# A nanobody against a DUF4160 protein, residue by residue

The surface this nanobody covers is made of a loop and a neighbouring helix on a DUF4160 domain-containing protein from Campylobacterales. A phenylalanine from the loop and a leucine from the helix form a small hydrophobic patch, bordered by glutamates, other polar side chains and exposed backbone.

The target sequence, which may be one domain of the full protein: MNLPTVLRVDGFRFFFFSDEHLPIHIHVEKGDGYMRVELETFKVTKKYKLSTNDEKKILALIEEHQHELMGAWHEYFNC

The starting nanobody (VHH), 112 residues long: EVQLVESGGGLVQAGGSLRLSCVASGIIIKNRIMAWYRQPPGNERDWVATIFTGTINYADSVKGRFTVSRDNAKNTLYLQMNSLEPEDTATYYCWDNANNIWGQGTLVTVSS

Predicted complex (target, then binder):
């Protein structure tokens, strides 16, 4: 059920699930760690086994790659 | 103690403008993810805009009419609201992502 991996950087994997719906969420994993973030608001909706430093890096990466992540969402889900 | 205090709300005619302020204490707002939300009477809290380091994202309903900015010297976040419409009537809240802290809100009423 891992569906499209959008970005891999610094040991983080950014992806969507096949059954996503609004608001747009980006899912991020590193080892056993996981975080789910609302893409436009930057609201962290779930976090598990990630350090504060990892969280800061993920949010910065989301900001840096936001156009790519938004584009991938719309391409995958045709909206 | 982290506190966010909104001000600048009031009654304004449709087509008018207001600037809201959110003064922060207990944190330094520079480079933080912060946002504005609003709660129309009898409705859920809606996202308005989020600011990070180099990015400002706006809800479609306010894009082009509202502008977020921050003054790091005054540790204050602003929401400039132009071309106000009655549907912009709401209590506006400032939010800090890192601490998940909200201000008390400031009421904006837009009359037709």
């Amino acid at each position: 059920m891992n569906l499209p991996t959008v970005l891999r950087v610094d040991g983080f994997r950014f992806f969507f699930f096949s059954d996503e719906h609004l608001p747009i969420h980006i899912h991020v994993e590193k080892g056993d760690g996981y975080m789910r973030v609302e893409l436009e608001t930057f609201k962290v909706t779930k976090k598990y086994k990630l350090s504060t430093n990892d969280e800061k890096k993920i949010l910065a990466l989301i900001e840096e790659h936001q156009h790519e992540l938004m584009g991938a969402w719309h391409e995958y889900f045709n909206c | 103690e982290v506190q966010l205090v909104e001000s600048g709300g009031g009654l304004v005619q449709a087509g008018g403008s207001l600037r809201l302020s959110c003064v922060a204490s207990g944190i330094i707002i520079k480079n933080r993810i912060m946002a504005w939300y609003r709660q129309p009477p009898g409705n859920e809290r809606d996202w308005v805009a989020t600011i990070f380091t180099g990015t400002i994202n706006y809800a479609d309903s306010v894009k082009g009419r509202f502008t977020v900015s921050r003054d790091n010297a005054k540790n204050t976040l602003y929401l400039q609201m132009n071309s106000l419409e009655p549907e912009d009537t709401a209590t506006y809240y400032c939010w800090d992502n890192a601490n998940n802290i909200w201000g008390q809100g400031t009421l904006v009423t837009v009359s037709s």

Residues are numbered sequentially along each chain, not by an antibody scheme. However plausible they look, all the structures and binding effects here are computed, not measured.

At the start, the binder's CDR2 supplies most of the contacts, reaching from the target loop around Thr41 to Glu63 and Gln66 on the helix. Ile33 of CDR1, Trp47 of the framework, and Trp95 and Asn97 of CDR3 complete the binder's footprint. Each round makes one replacement in the incumbent, the best design so far.

## CDR2 and CDR1 across the loop and helix

Round 1. In the presence of Thr50Leu, predicted binding to the target appears greatly diminished. In the incumbent, this CDR2 threonine lies against target Thr41 and hydrogen-bonds to its backbone. Leucine is larger and has no hydroxyl, so it probably both crowds the loop and forfeits the bond. The variant cannot be placed reliably on the target, and Thr50 stays.

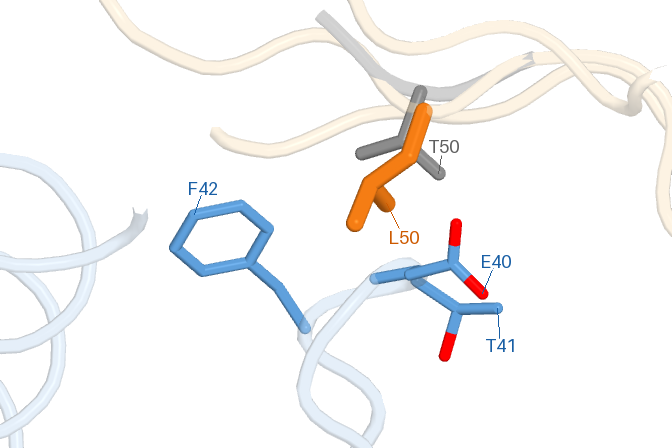
Thr50Leu laid onto the incumbent's pose, with the old side chain in gray, the new one in orange, and target Glu40, Thr41 and Phe42 in blue. Dashes in these pictures mark polar contacts in a single prediction; the description keeps to bonds found in a majority of the models.

Round 2. The Phe52Gln mutant should, by prediction, bind far less avidly than the incumbent. The binder's Phe52, in CDR2, rests on target Phe42, Leu59, Ala60 and Glu63. No convincing complex emerges with glutamine, plausibly because its amide would give up water for a largely nonpolar surface that offers little in return.

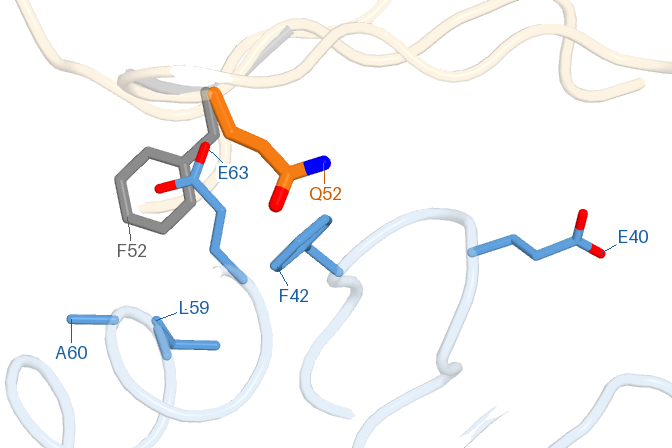
Phe52Gln laid onto the incumbent's pose, with target Phe42, Leu59, Ala60 and Glu63.

Round 3. With Thr55Glu introduced, the computed affinity falls steeply. The binder's Thr55, also in CDR2, touches target Glu63 and hydrogen-bonds to it through both backbone and side chain. The variant's binding mode is uncertain, but trading a hydrogen-bond donor for a carboxylate would be expected to repel that glutamate.

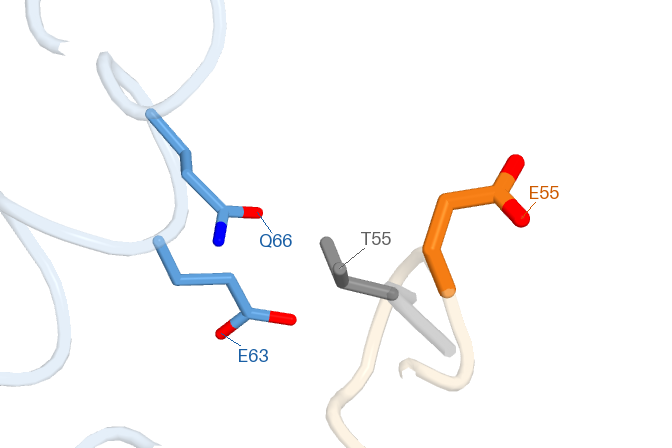
Thr55Glu beside target Glu63 and Gln66.

Round 4. The Phe52Ser variant is predicted to show much weaker binding than the incumbent. Serine is small and polar, and it is unlikely to cover target Phe42 and Leu59 as the aromatic ring does. As with glutamine, modelling gives no dependable complex, which suggests that the position needs a hydrophobic side chain.

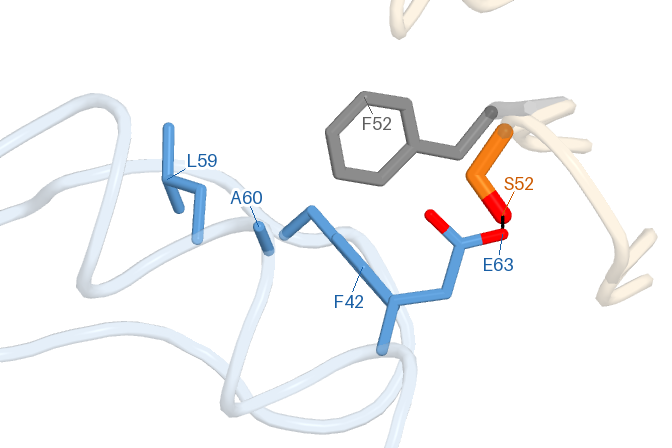
Phe52Ser with target Phe42, Leu59, Ala60 and Glu63.

Round 5. Once Thr55Ser is made, binding is expected to decrease sharply relative to the incumbent. Serine retains the hydroxyl that threonine offers to target Glu63 and lacks only a methyl group, yet the variant finds no well-defined position. Threonine's branching may help orient the hydroxyl or shape the turn, though the contacts alone do not explain so large a loss.

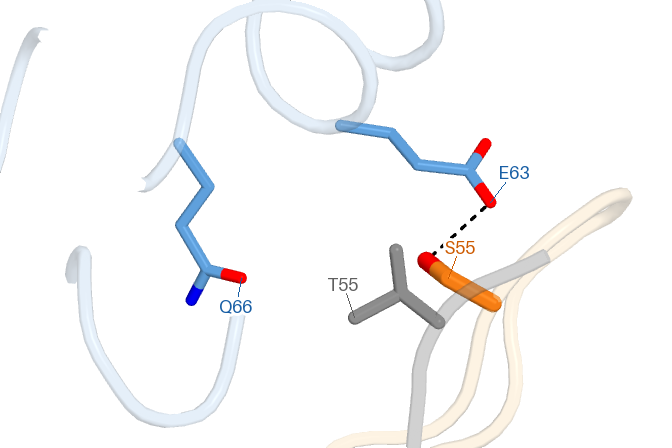
Thr55Ser beside target Glu63 and Gln66.

Round 6. Where Ile33Gly is made, the modelled affinity drops a long way. The CDR1 isoleucine leans on target Phe42 and Leu59, sharing that patch with the binder's Phe52. Glycine removes the side chain and frees the backbone, and either effect could explain why the variant has no reliable fit. The starting design remains the incumbent.

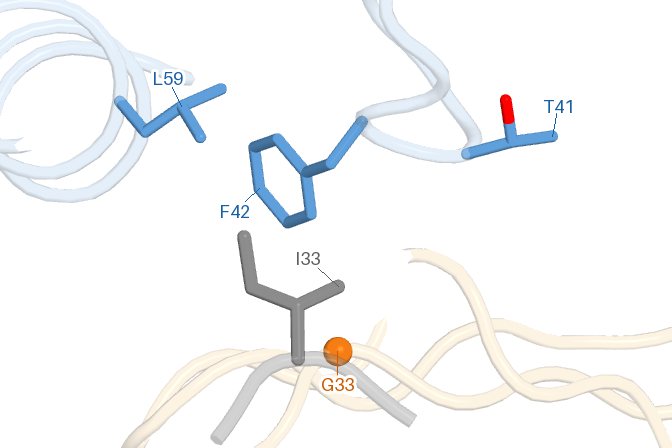
Ile33Gly with target Thr41, Phe42 and Leu59.

## The flanks: CDR3 and the end of CDR2

Round 7. In the presence of Asn97Arg, predicted binding appears enhanced. The CDR3 asparagine hydrogen-bonds to the backbone of target Phe42. Arginine gives up that bond, forms a salt bridge with target Glu55 and lies against target Leu59. It seems to suit this boundary because its aliphatic stem can cover nonpolar surface while its charged tip reaches an acid.

Elsewhere, binder Thr50 gains contact with target Phe42, and binder Asn57 settles against target Glu40. The variant becomes the incumbent.

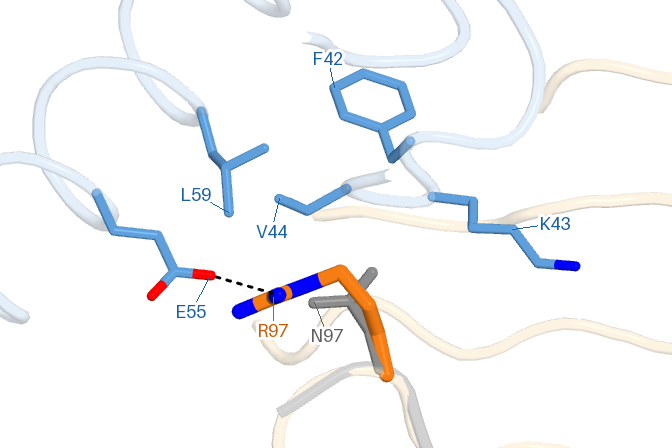
Asn97Arg with target Phe42, Lys43, Val44, Glu55 and Leu59.

Round 8. The Asn57Phe mutant is expected to bind far less avidly than the incumbent. The binder's Asn57 links the two parts of the site, hydrogen-bonding to the backbone of target Glu40 in the loop and to target Gln66 in the helix. A phenyl ring can make neither bond and needs more room, which may be why no trustworthy complex results. Asn57 is retained.

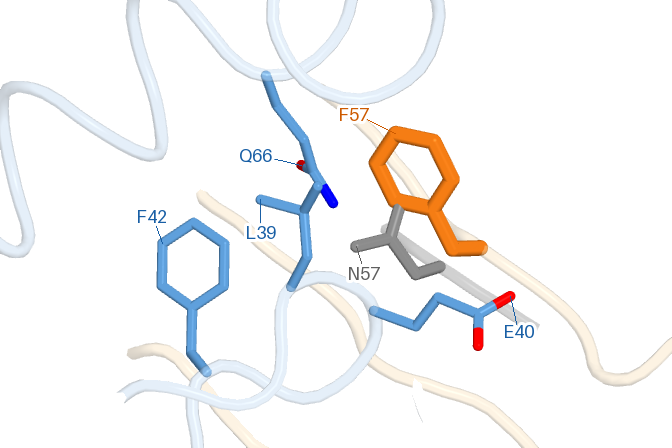
Asn57Phe with target Leu39, Glu40, Phe42 and Gln66.

Round 9. With Arg97Lys introduced, the binder's computed affinity falls. Lysine keeps both the salt bridge to target Glu55 and the contact with target Leu59, so no lost partner explains the difference. Arginine's broad, flat guanidinium group may simply pair with the carboxylate in better geometry than lysine's single amine. Arg97 stays.

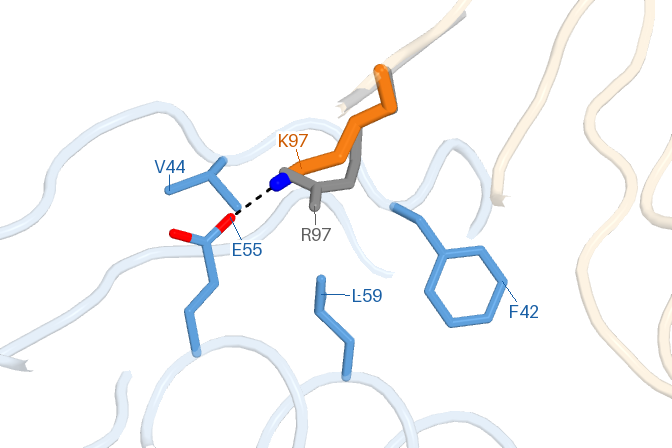
Arg97Lys with target Phe42, Val44, Glu55 and Leu59.

## The CDR2 turn around target Glu63

Round 10. The Thr53Ile variant is predicted to show weaker binding than the incumbent. The backbones of binder residues 53, 54 and 55 all hydrogen-bond to target Glu63, and the Thr53 hydroxyl joins them. Isoleucine keeps the backbone bond but loses the side-chain one, and binder Arg97 also loses contact with target Leu59. Either loss could contribute, and the replacement is dropped.

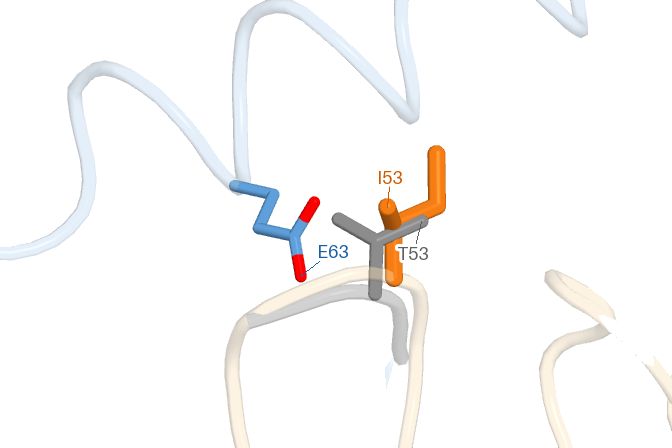
Thr53Ile next to target Glu63.

Round 11. Once Thr53Val is made, binding is expected to decrease greatly relative to the incumbent. Valine has nearly the shape of threonine, with a methyl in place of the hydroxyl, and again only the backbone bond to target Glu63 survives. Together, the two replacements suggest that the hydroxyl matters here. The contacts do not reveal why valine fares worse than isoleucine.

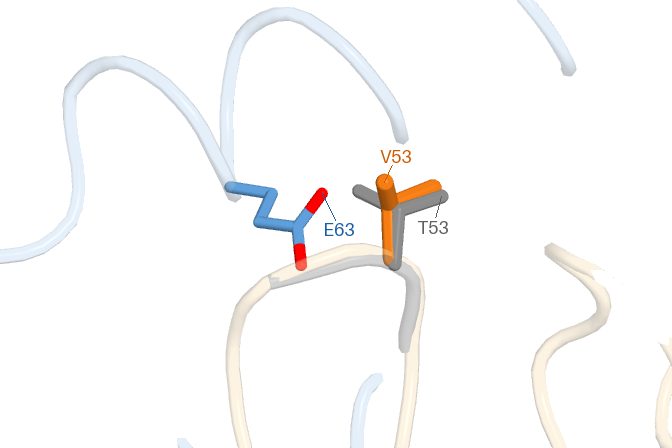
Thr53Val next to target Glu63.

Round 12. Where Gly54Arg is made, the modelled affinity climbs. Arginine makes the same backbone hydrogen bond to target Glu63 as glycine and adds no direct contact, so the contacts leave the gain unexplained. One possibility is longer-range attraction between its positive charge and target Glu63 and Glu64. The new incumbent carries both Arg54 and Arg97.

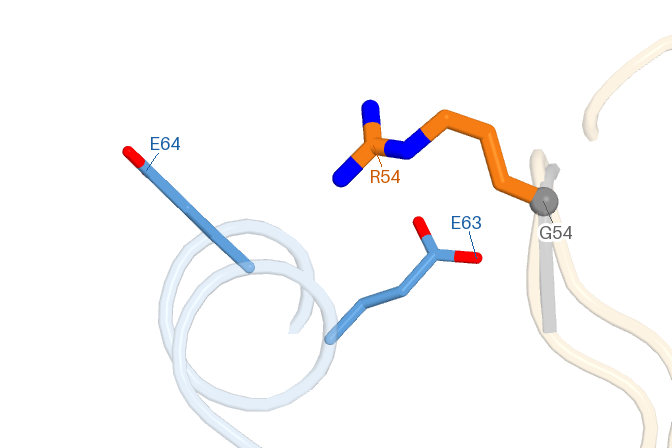
Gly54Arg with target Glu63 and Glu64.

## CDR2 between target Phe42 and the helix

Round 13. In the presence of Phe52Arg, predicted binding appears severely diminished. The ring that covers target Phe42 and Leu59 is gone, and the variant cannot be positioned with any certainty. Although target glutamates lie nearby, arginine here would probably have to bury its charge against the hydrophobic patch. An acidic target need not welcome positive charge everywhere.

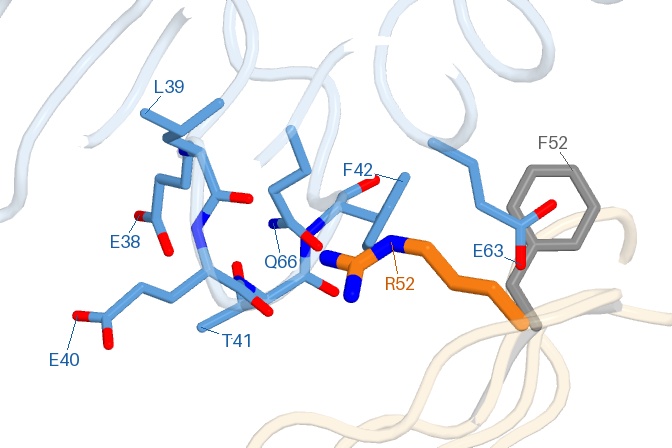
Phe52Arg laid onto the incumbent's pose, with target residues including Glu40, Phe42, Glu63 and Gln66.

Round 14. The Asn57His mutant should, by prediction, bind much less avidly than the incumbent. Histidine can form hydrogen bonds, yet like phenylalanine it yields no reliable complex. Bridging the backbone of target Glu40 and target Gln66 may therefore depend on asparagine's compact size and geometry as well as its polarity.

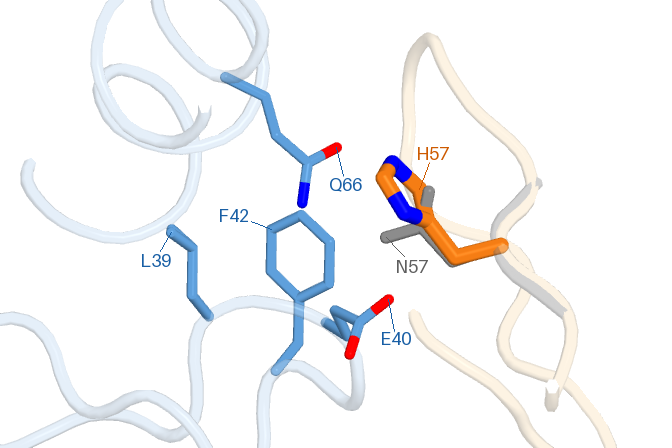
Asn57His laid onto the incumbent's pose, with target Leu39, Glu40, Phe42 and Gln66.

Round 15. With Arg54Pro introduced, the computed affinity falls heavily. Both glycine and arginine at this binder position bond to target Glu63 through the backbone. Proline has no backbone NH to donate and restricts the shape of the turn, which likely explains why no clear binding mode appears. The incumbent is unchanged.

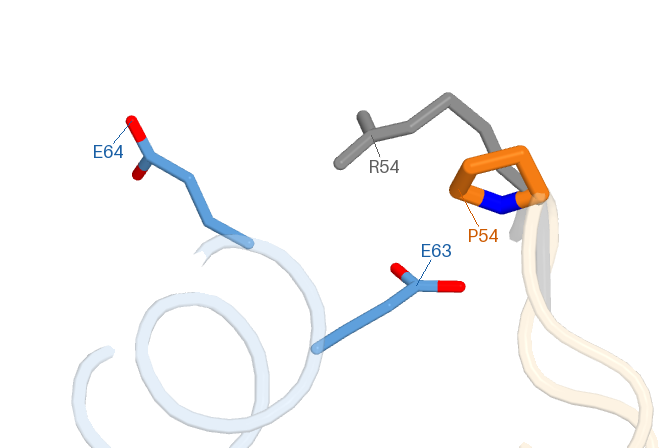
Arg54Pro laid onto the incumbent's pose, with target Glu63 and Glu64.

Round 16. The Phe52Leu variant is predicted to show stronger binding than the incumbent. Leucine stays against target Phe42 and Glu63 but no longer reaches Leu59 or Ala60. Its neighbours adjust as well. Binder Thr55 gains a hydrogen bond to target Gln66 and stops pressing against Glu63, while still bonding to it. The contacts that binder Thr50 and Asn57 acquired in round 7 disappear.

Unlike glutamine, serine and arginine, leucine keeps the position hydrophobic, and its smaller bulk may let CDR2 settle into better hydrogen-bonding geometry. A design can thus lose packing contacts and still improve in prediction. Leu52 is carried forward.

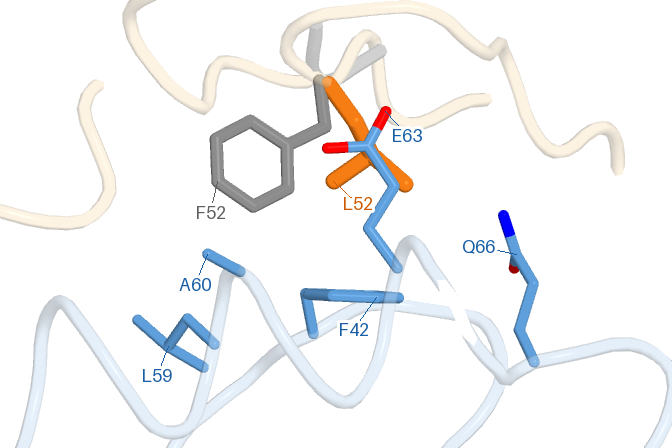
Phe52Leu with target Phe42, Leu59, Ala60, Glu63 and Gln66.

## The whole interface

The best design overall is Phe52Leu/Gly54Arg/Asn97Arg. It is predicted to bind far better than the starting nanobody, and its interface is modelled with confidence.

Its sequence: EVQLVESGGGLVQAGGSLRLSCVASGIIIKNRIMAWYRQPPGNERDWVATILTRTINYADSVKGRFTVSRDNAKNTLYLQMNSLEPEDTATYYCWDRANNIWGQGTLVTVSS

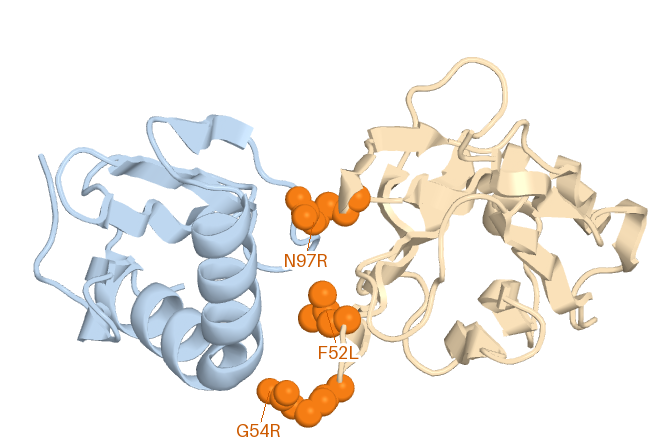
The whole final complex, with the target in pale blue, the binder in pale orange, and the side chains of Phe52Leu/Gly54Arg/Asn97Arg as orange spheres.

The predictions favor a binder that covers the target's Phe42 and Leu59 with hydrophobic side chains. Binder Ile33 touches both, and leucine does best among the residues tried at position 52. The binder's Trp47, on target Glu40 and Thr41, and its Trp95, on target Lys43, also belong to the interface, but their importance is untested.

Around that patch, the predictions favor small polar side chains with well-placed hydrogen bonds. Binder Thr50 and Asn57 engage the backbone of the target loop, and Asn57 also reaches target Gln66. Binder Thr53 and Thr55 hold target Glu63, together with the backbone of positions 53 to 55. Arginine is preferred at binder position 97, where it pairs with target Glu55 and outperforms lysine, and at position 54, near the acidic helix.

The changes to avoid in the binder, by these predictions, are a polar or charged residue at 52, glycine at 33, a nonpolar substitute for threonine at 50 or 53, proline at 54, glutamate or even serine at 55, and a ring at 57.